User: Which surface does this antibody cover on its target, a bacterial DUF2188 domain-containing protein?

Target: MTNSYAPEVQCDHSGKWYGNALRFASESEAQKNVRDLASRWTLVHNTRVVPSEDPPNYRWDDTLGLVRITGGDDKHVAPDHTATL

Starting Fv: VH: DVQLQESGPSLVKPSQTLSLTCSVTGDSVIFYPSSWIRKFPGNRLEYMGYVFNPEDTAYNPSLKSRISITRDTSKNQYYLDLNSVTTEDTATYYCANPADTYWGQGTLVTVSA VL: DIVLTQSPATLSVTPGNSVSLSCRASQSVSKYLHWYQQKSHESPRLLIKYASTLESGIPSRFSGSGSGTDFTLSINSVETEDFGMYFCQQSYDNPVTFGGGTKLEIK

Predicted complex (target, then binder):
């Protein structure tokens, strides 16, 4: 069941799609977010938006950009990962 | 406005691990790719790698067994760990987020016995 | 690794004149060629992305052209704040690589 939309990018010719923890309630918001990322990051080759079963955690505001959805991001945010070398 | 600041030791001995922190203000680190770039003496730039989430990293193959890039979203920080350094790792280290749009001021790390 | 060769290494120019900086790739990088400026004691600053797209906030006297292996950064009517180092970068393949730079200096 689709609960949200996730932005993804390709950064080379490997065919690999890279995702993050952002989950938007609408496809339109996810598209705005991934287009913004592509405008800022020179490694972006392709963009897409995929459906997700995760609950939404952010919305996209045309002026403010990313805005946290209250209560939505506590369960989505991937735990921090500190490398041990 | 996004601001980035590198921090860590300025002097590291050969064979040790170089560990740097990038502190980000203005945007959350979790949502944008986080990268490290270094500039060697003589103006040669090297893209070291990036992390987009904990499982999605891409490293320069020349560093692949020695490098780790990680992040802590609660502190809005991300980190570089470079193992087994030699004098050839002496460089100014920059963090950047989103990956190459906003750069920190850079921090010089000297590897010397 | 894709090698980017920038020329000339140093370019002396009187303010008000126009210049072109060259970047040549060892293999095609399509449009995935970008230009950065680094002034003394400053961080690199993105000028041109994807060969020809001007980054927001960059003066219109900067422009980029080319595709494949041959790329040019042009500065129309150089101003005193434009002096410094210029680097090209390819993002076509891993590893991402940079050119050796062109120093733009006052004549």

Expert: It covers a helix and the following loop, L37 to L43, plus nearby residues including H13 and Y18. Numbering is sequential along each chain; antibody residues are marked VH or VL, and unmarked ones are the target's. Structures and binding changes are computed, not measured, reflecting how a structure prediction model rates each mutant's interface. Each mutant is compared with the template, the best design so far.

User: What do VH F31W and VL V96I do? The phenylalanine touches N20, L22, Y58 and L66, the valine L43.

Expert: Binding is predicted to stay about level, so the template stands. Tryptophan hydrogen-bonds to Y58 and reaches A21 and D74 but leaves L66, perhaps an even trade. Isoleucine keeps L43.

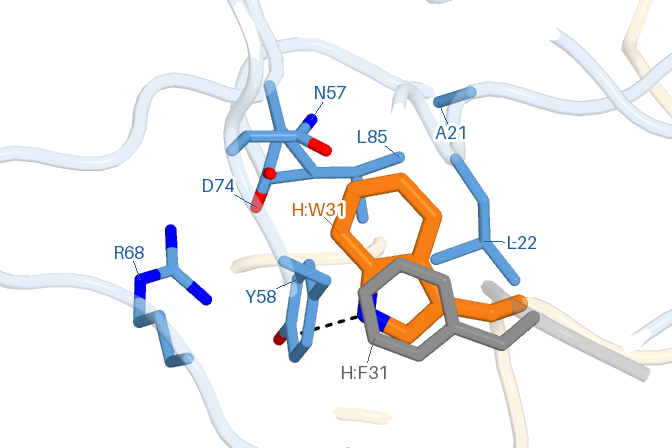
VH F31W near L22 and Y58, with the old side chain gray, the new orange and target residues blue. Each close-up shows one of several predicted models, with close polar atoms joined by dashes; the discussion ignores those that don't recur across predictions.

User: And VH E55R with VH D100M? The glutamate grazes K16; the aspartate hydrogen-bonds to T42.

Expert: The pair is predicted to impair binding. Methionine finds no steady contact, and arginine brings positive charge near K16. Either could be responsible.

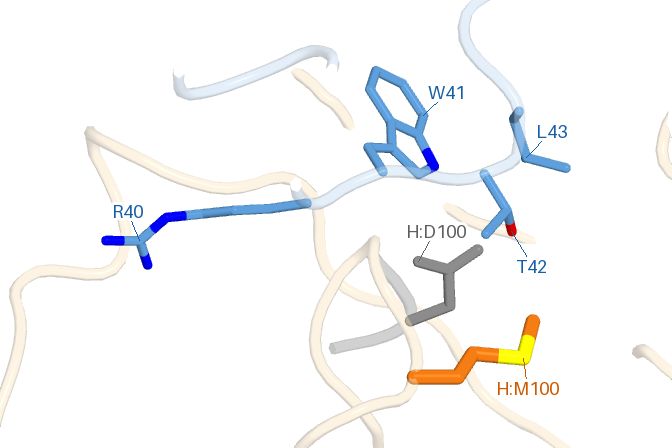
VH D100M beside R40 through L43.

User: VH Y102, in CDR-H3, only brushes R40. What about Y102H?

Expert: No real change in binding is predicted. Histidine has no lasting contact, suggesting a peripheral position.

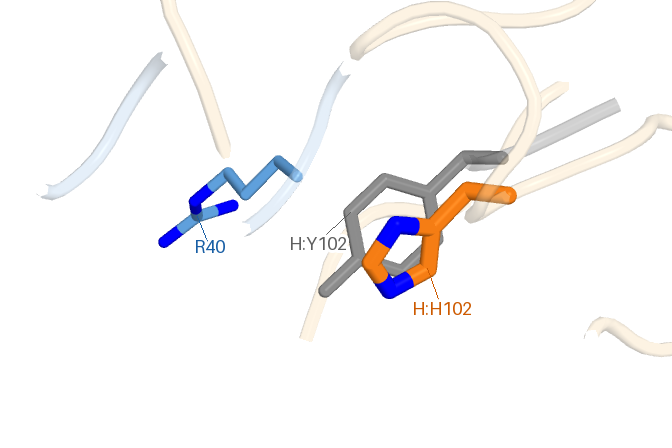
VH Y102H near R40.

User: Take VH Y50E and VH F52L, in CDR-H2. The tyrosine meets C11, W41 and L43; the phenylalanine V9, Y18 through N20, L37 and W41.

Expert: These swaps are predicted to destabilize the complex. Glutamate hardly reaches W41 and L43, and leucine retains only Y18. This largely hydrophobic patch probably suits rings better than a charge and a smaller side chain.

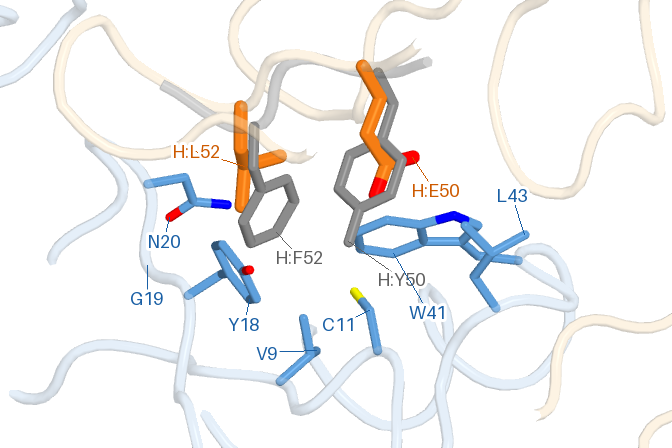
VH Y50E and F52L among C11, Y18, W41 and L43.

User: What of VL S91K and VL Y92K, in CDR-L3? The serine contacts L43 and hydrogen-bonds to the T42 and H45 backbones; the tyrosine lies against H13, bonding to its backbone.

Expert: Together they are predicted to diminish binding. The antibody shifts: VL K91 still bonds to T42, but the bonds to H13 and H45 disappear. Two long, positive side chains may fit poorly here.

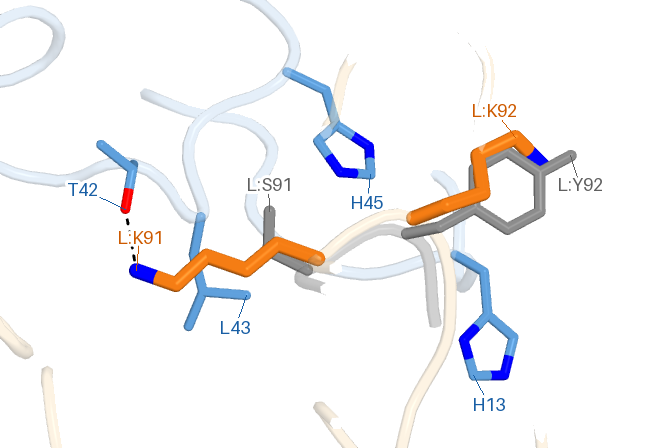
VL S91K and Y92K near H13, T42 and H45.

User: Suppose VH Y50, against C11, W41 and L43, takes the swap Y50F?

Expert: That is predicted to improve binding, and the mutant becomes the template. Phenylalanine keeps those partners and adds Y18. Shedding the hydroxyl probably spares a polar group from burial.

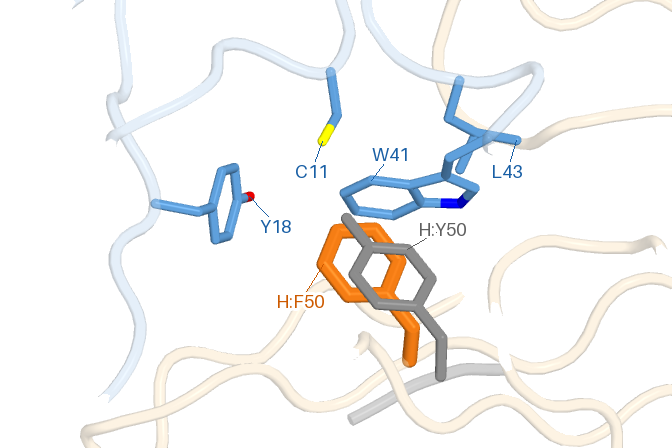
VH Y50F amid C11, Y18, W41 and L43.

User: How about VH F50L, replacing that ring, with VH D56I? The aspartate touches Y18 and forms a salt bridge with K16.

Expert: This mutant is predicted to destabilize the complex severely. Leucine only skims W41 and L43, while isoleucine keeps Y18 without K16. Lost ring packing and a greasy replacement for aspartate may both contribute.

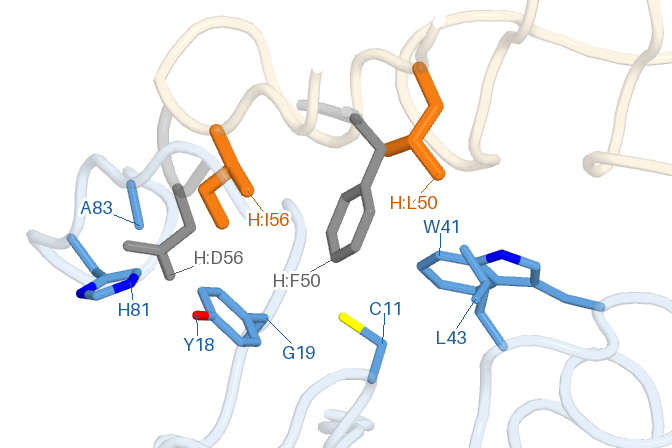
VH F50L and D56I around Y18, W41 and L43.

User: And VH A99N with VL Y92D? The alanine rests on W41, the tyrosine on H13.

Expert: The combination is predicted to boost binding, so both swaps enter the template. Aspartate adds a hydrogen bond to H13, whereas asparagine just grazes R40. The new bond is a plausible cause, but neither swap appears alone.

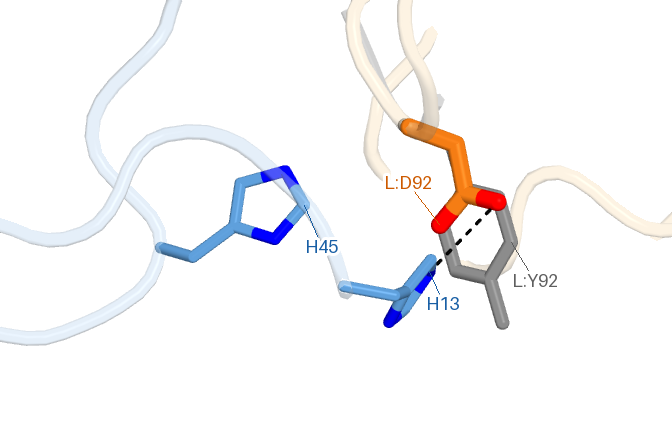
VL Y92D beside H13 and H45.

User: VH D56 now bonds to the G19 backbone, besides contacting K16 and Y18. What does D56L do?

Expert: It is predicted to impair binding. Leucine contacts C11 and Y18 but loses both polar links; the antibody shifts, and VH F50 leaves C11 and Y18. Hydrophobic bulk here may displace that ring.

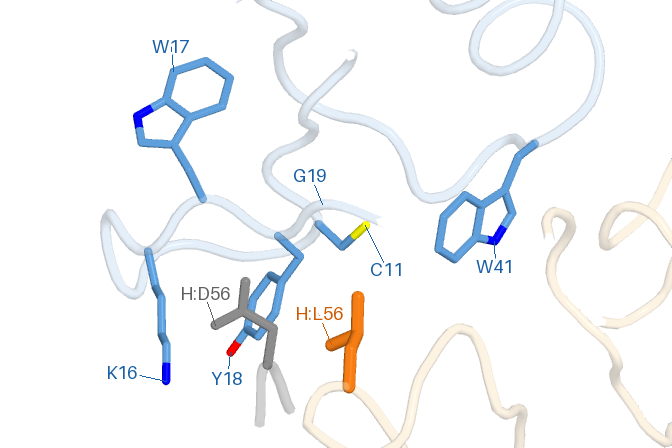
VH D56L near C11, K16, Y18 and G19.

User: What about VH F50W with VH F52A? The two rings cover the patch around Y18, W41 and L43.

Expert: The swaps are predicted to diminish binding sharply. Tryptophan misses L43, and alanine keeps only a faint touch on G19. Emptying VH position 52 likely hurts, though tryptophan may share the blame.

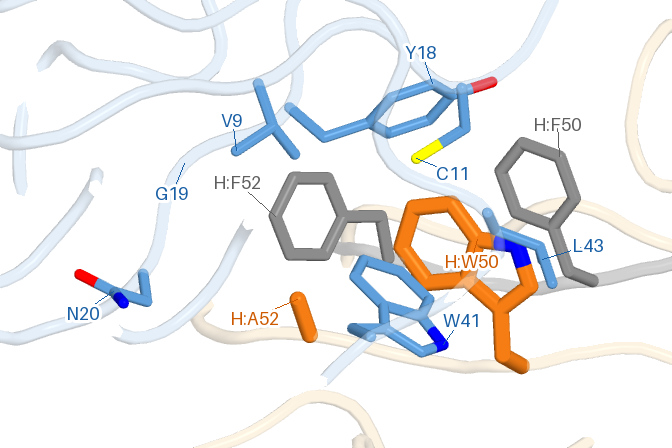
VH F50W and F52A by Y18, G19, W41 and L43.

User: Consider VH N53G and VH D56S. The asparagine touches N20; the aspartate contacts K16, Y18 and G19.

Expert: This pair is predicted to stabilize the complex and is carried into the template. Serine keeps Y18 and the G19 bond without the salt bridge, while glycine makes little contact. The antibody shifts, bringing VH F52 onto W41 and letting VH Y32 hydrogen-bond to R40. Smaller residues may let the loop settle better, though their separate effects are unknown.

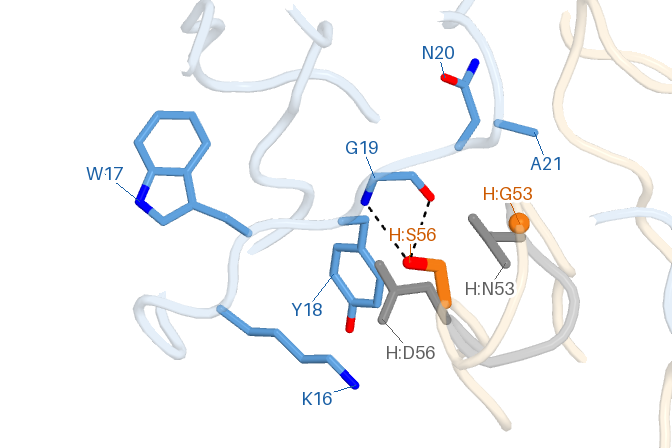
VH N53G and D56S along K16 through A21.

User: VH P33, in CDR-H1, sits against W41. How does P33F fare?

Expert: It is predicted to destabilize the complex. Phenylalanine keeps W41 and adds L37, while VH I30 loses L22. The contacts offer no clear explanation; proline may help shape the loop.

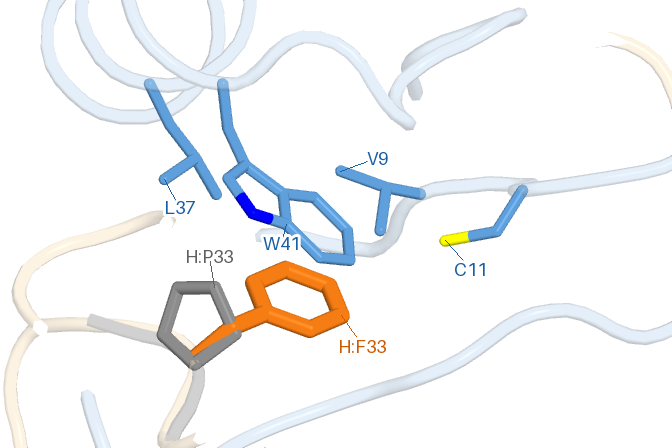
VH P33F beside L37 and W41.

User: And VL Y32T, where the tyrosine leans on H45?

Expert: Predicted binding hardly moves. Threonine leaves H45 and only brushes T42, so that ring contact seems dispensable.

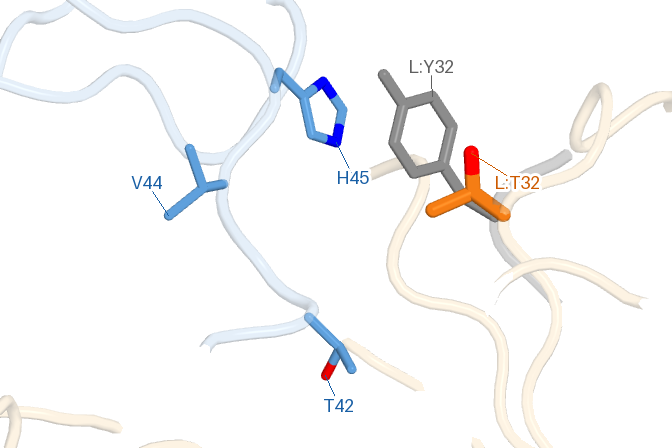
VL Y32T near T42 and H45.

User: What does VH F50L do alone? The ring touches C11, Y18, W41 and L43.

Expert: The swap is predicted to diminish binding. Leucine holds only W41, suggesting that hydrophobicity is insufficient without a ring's reach.

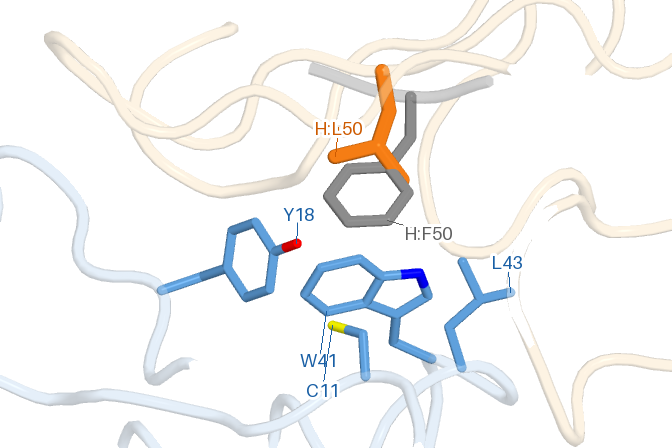
VH F50L among C11, Y18, W41 and L43.

User: Take VH P33L with VL D92T. The proline contacts W41; the aspartate rests on H13 and hydrogen-bonds to it and the H45 backbone.

Expert: They are predicted to impair binding. Leucine keeps W41 and threonine the H13 bonds, but the H45 bond and H13 packing go. The antibody shifts, and VH F52 leaves W41. Losing proline may again matter, although threonine could contribute.

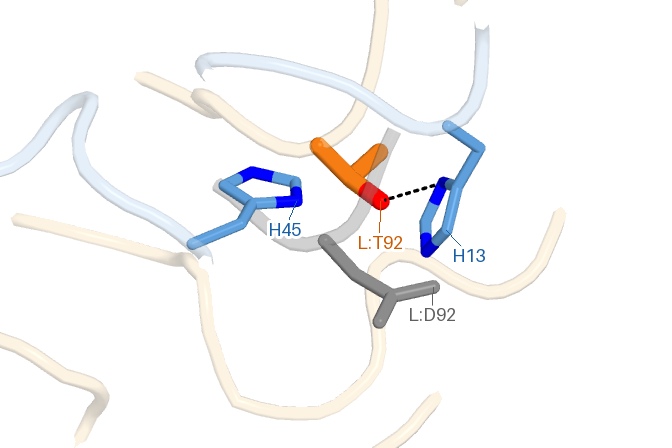
VL D92T next to H13 and H45.

User: And VH Y32Q with VH A58L? The tyrosine hydrogen-bonds to R40; the alanine touches Y18.

Expert: The complex is predicted to be about as stable, so the template stays. Glutamine loses R40 and leucine keeps Y18. That bond may matter little, unless the swaps offset each other.

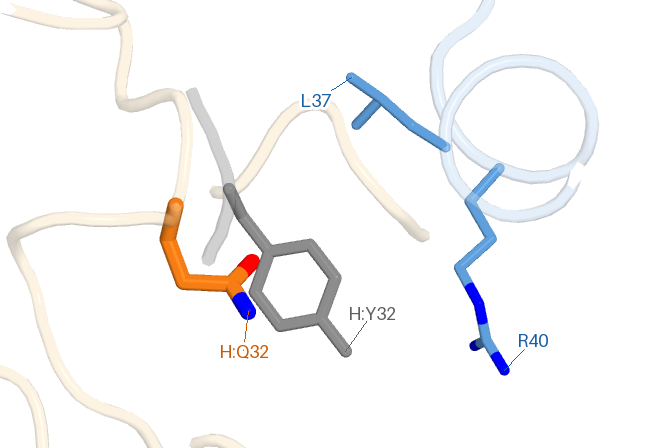
VH Y32Q near L37 and R40.

User: Which design comes out best overall?

Expert: The template with VH Y50F, N53G, D56S and A99N plus VL Y92D. Its modelled interface is confident, and these swaps together are predicted to improve binding greatly over the start.

Final Fv: VH: DVQLQESGPSLVKPSQTLSLTCSVTGDSVIFYPSSWIRKFPGNRLEYMGFVFGPESTAYNPSLKSRISITRDTSKNQYYLDLNSVTTEDTATYYCANPNDTYWGQGTLVTVSA VL: DIVLTQSPATLSVTPGNSVSLSCRASQSVSKYLHWYQQKSHESPRLLIKYASTLESGIPSRFSGSGSGTDFTLSINSVETEDFGMYFCQQSDDNPVTFGGGTKLEIK

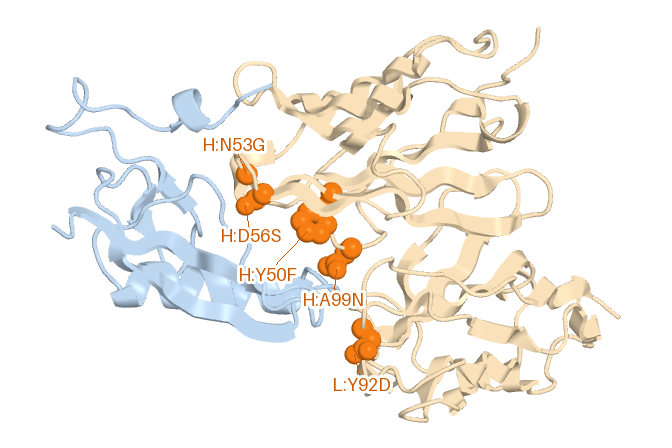
The final complex, target pale blue and antibody pale orange, with changed side chains as orange spheres.

User: So what does this target want from a binder?

Expert: The predictions favor aromatic cover over C11, Y18, L37, W41 and L43, supplied by phenylalanines at VH 50 and 52. The evidence is clearest at VH 50, where phenylalanine beats both tyrosine and leucine. They also favor keeping VH P33 against W41.

Around that core, they favor small or polar residues, on evidence from paired swaps: VH G53 and S56 beside G19, VH N99 by R40, and VL S91 and D92 bonding to T42, H13 and H45. They argue against shrinking the central rings, large hydrophobic residues at VH 33 or 56, and paired lysines at VL 91 and 92.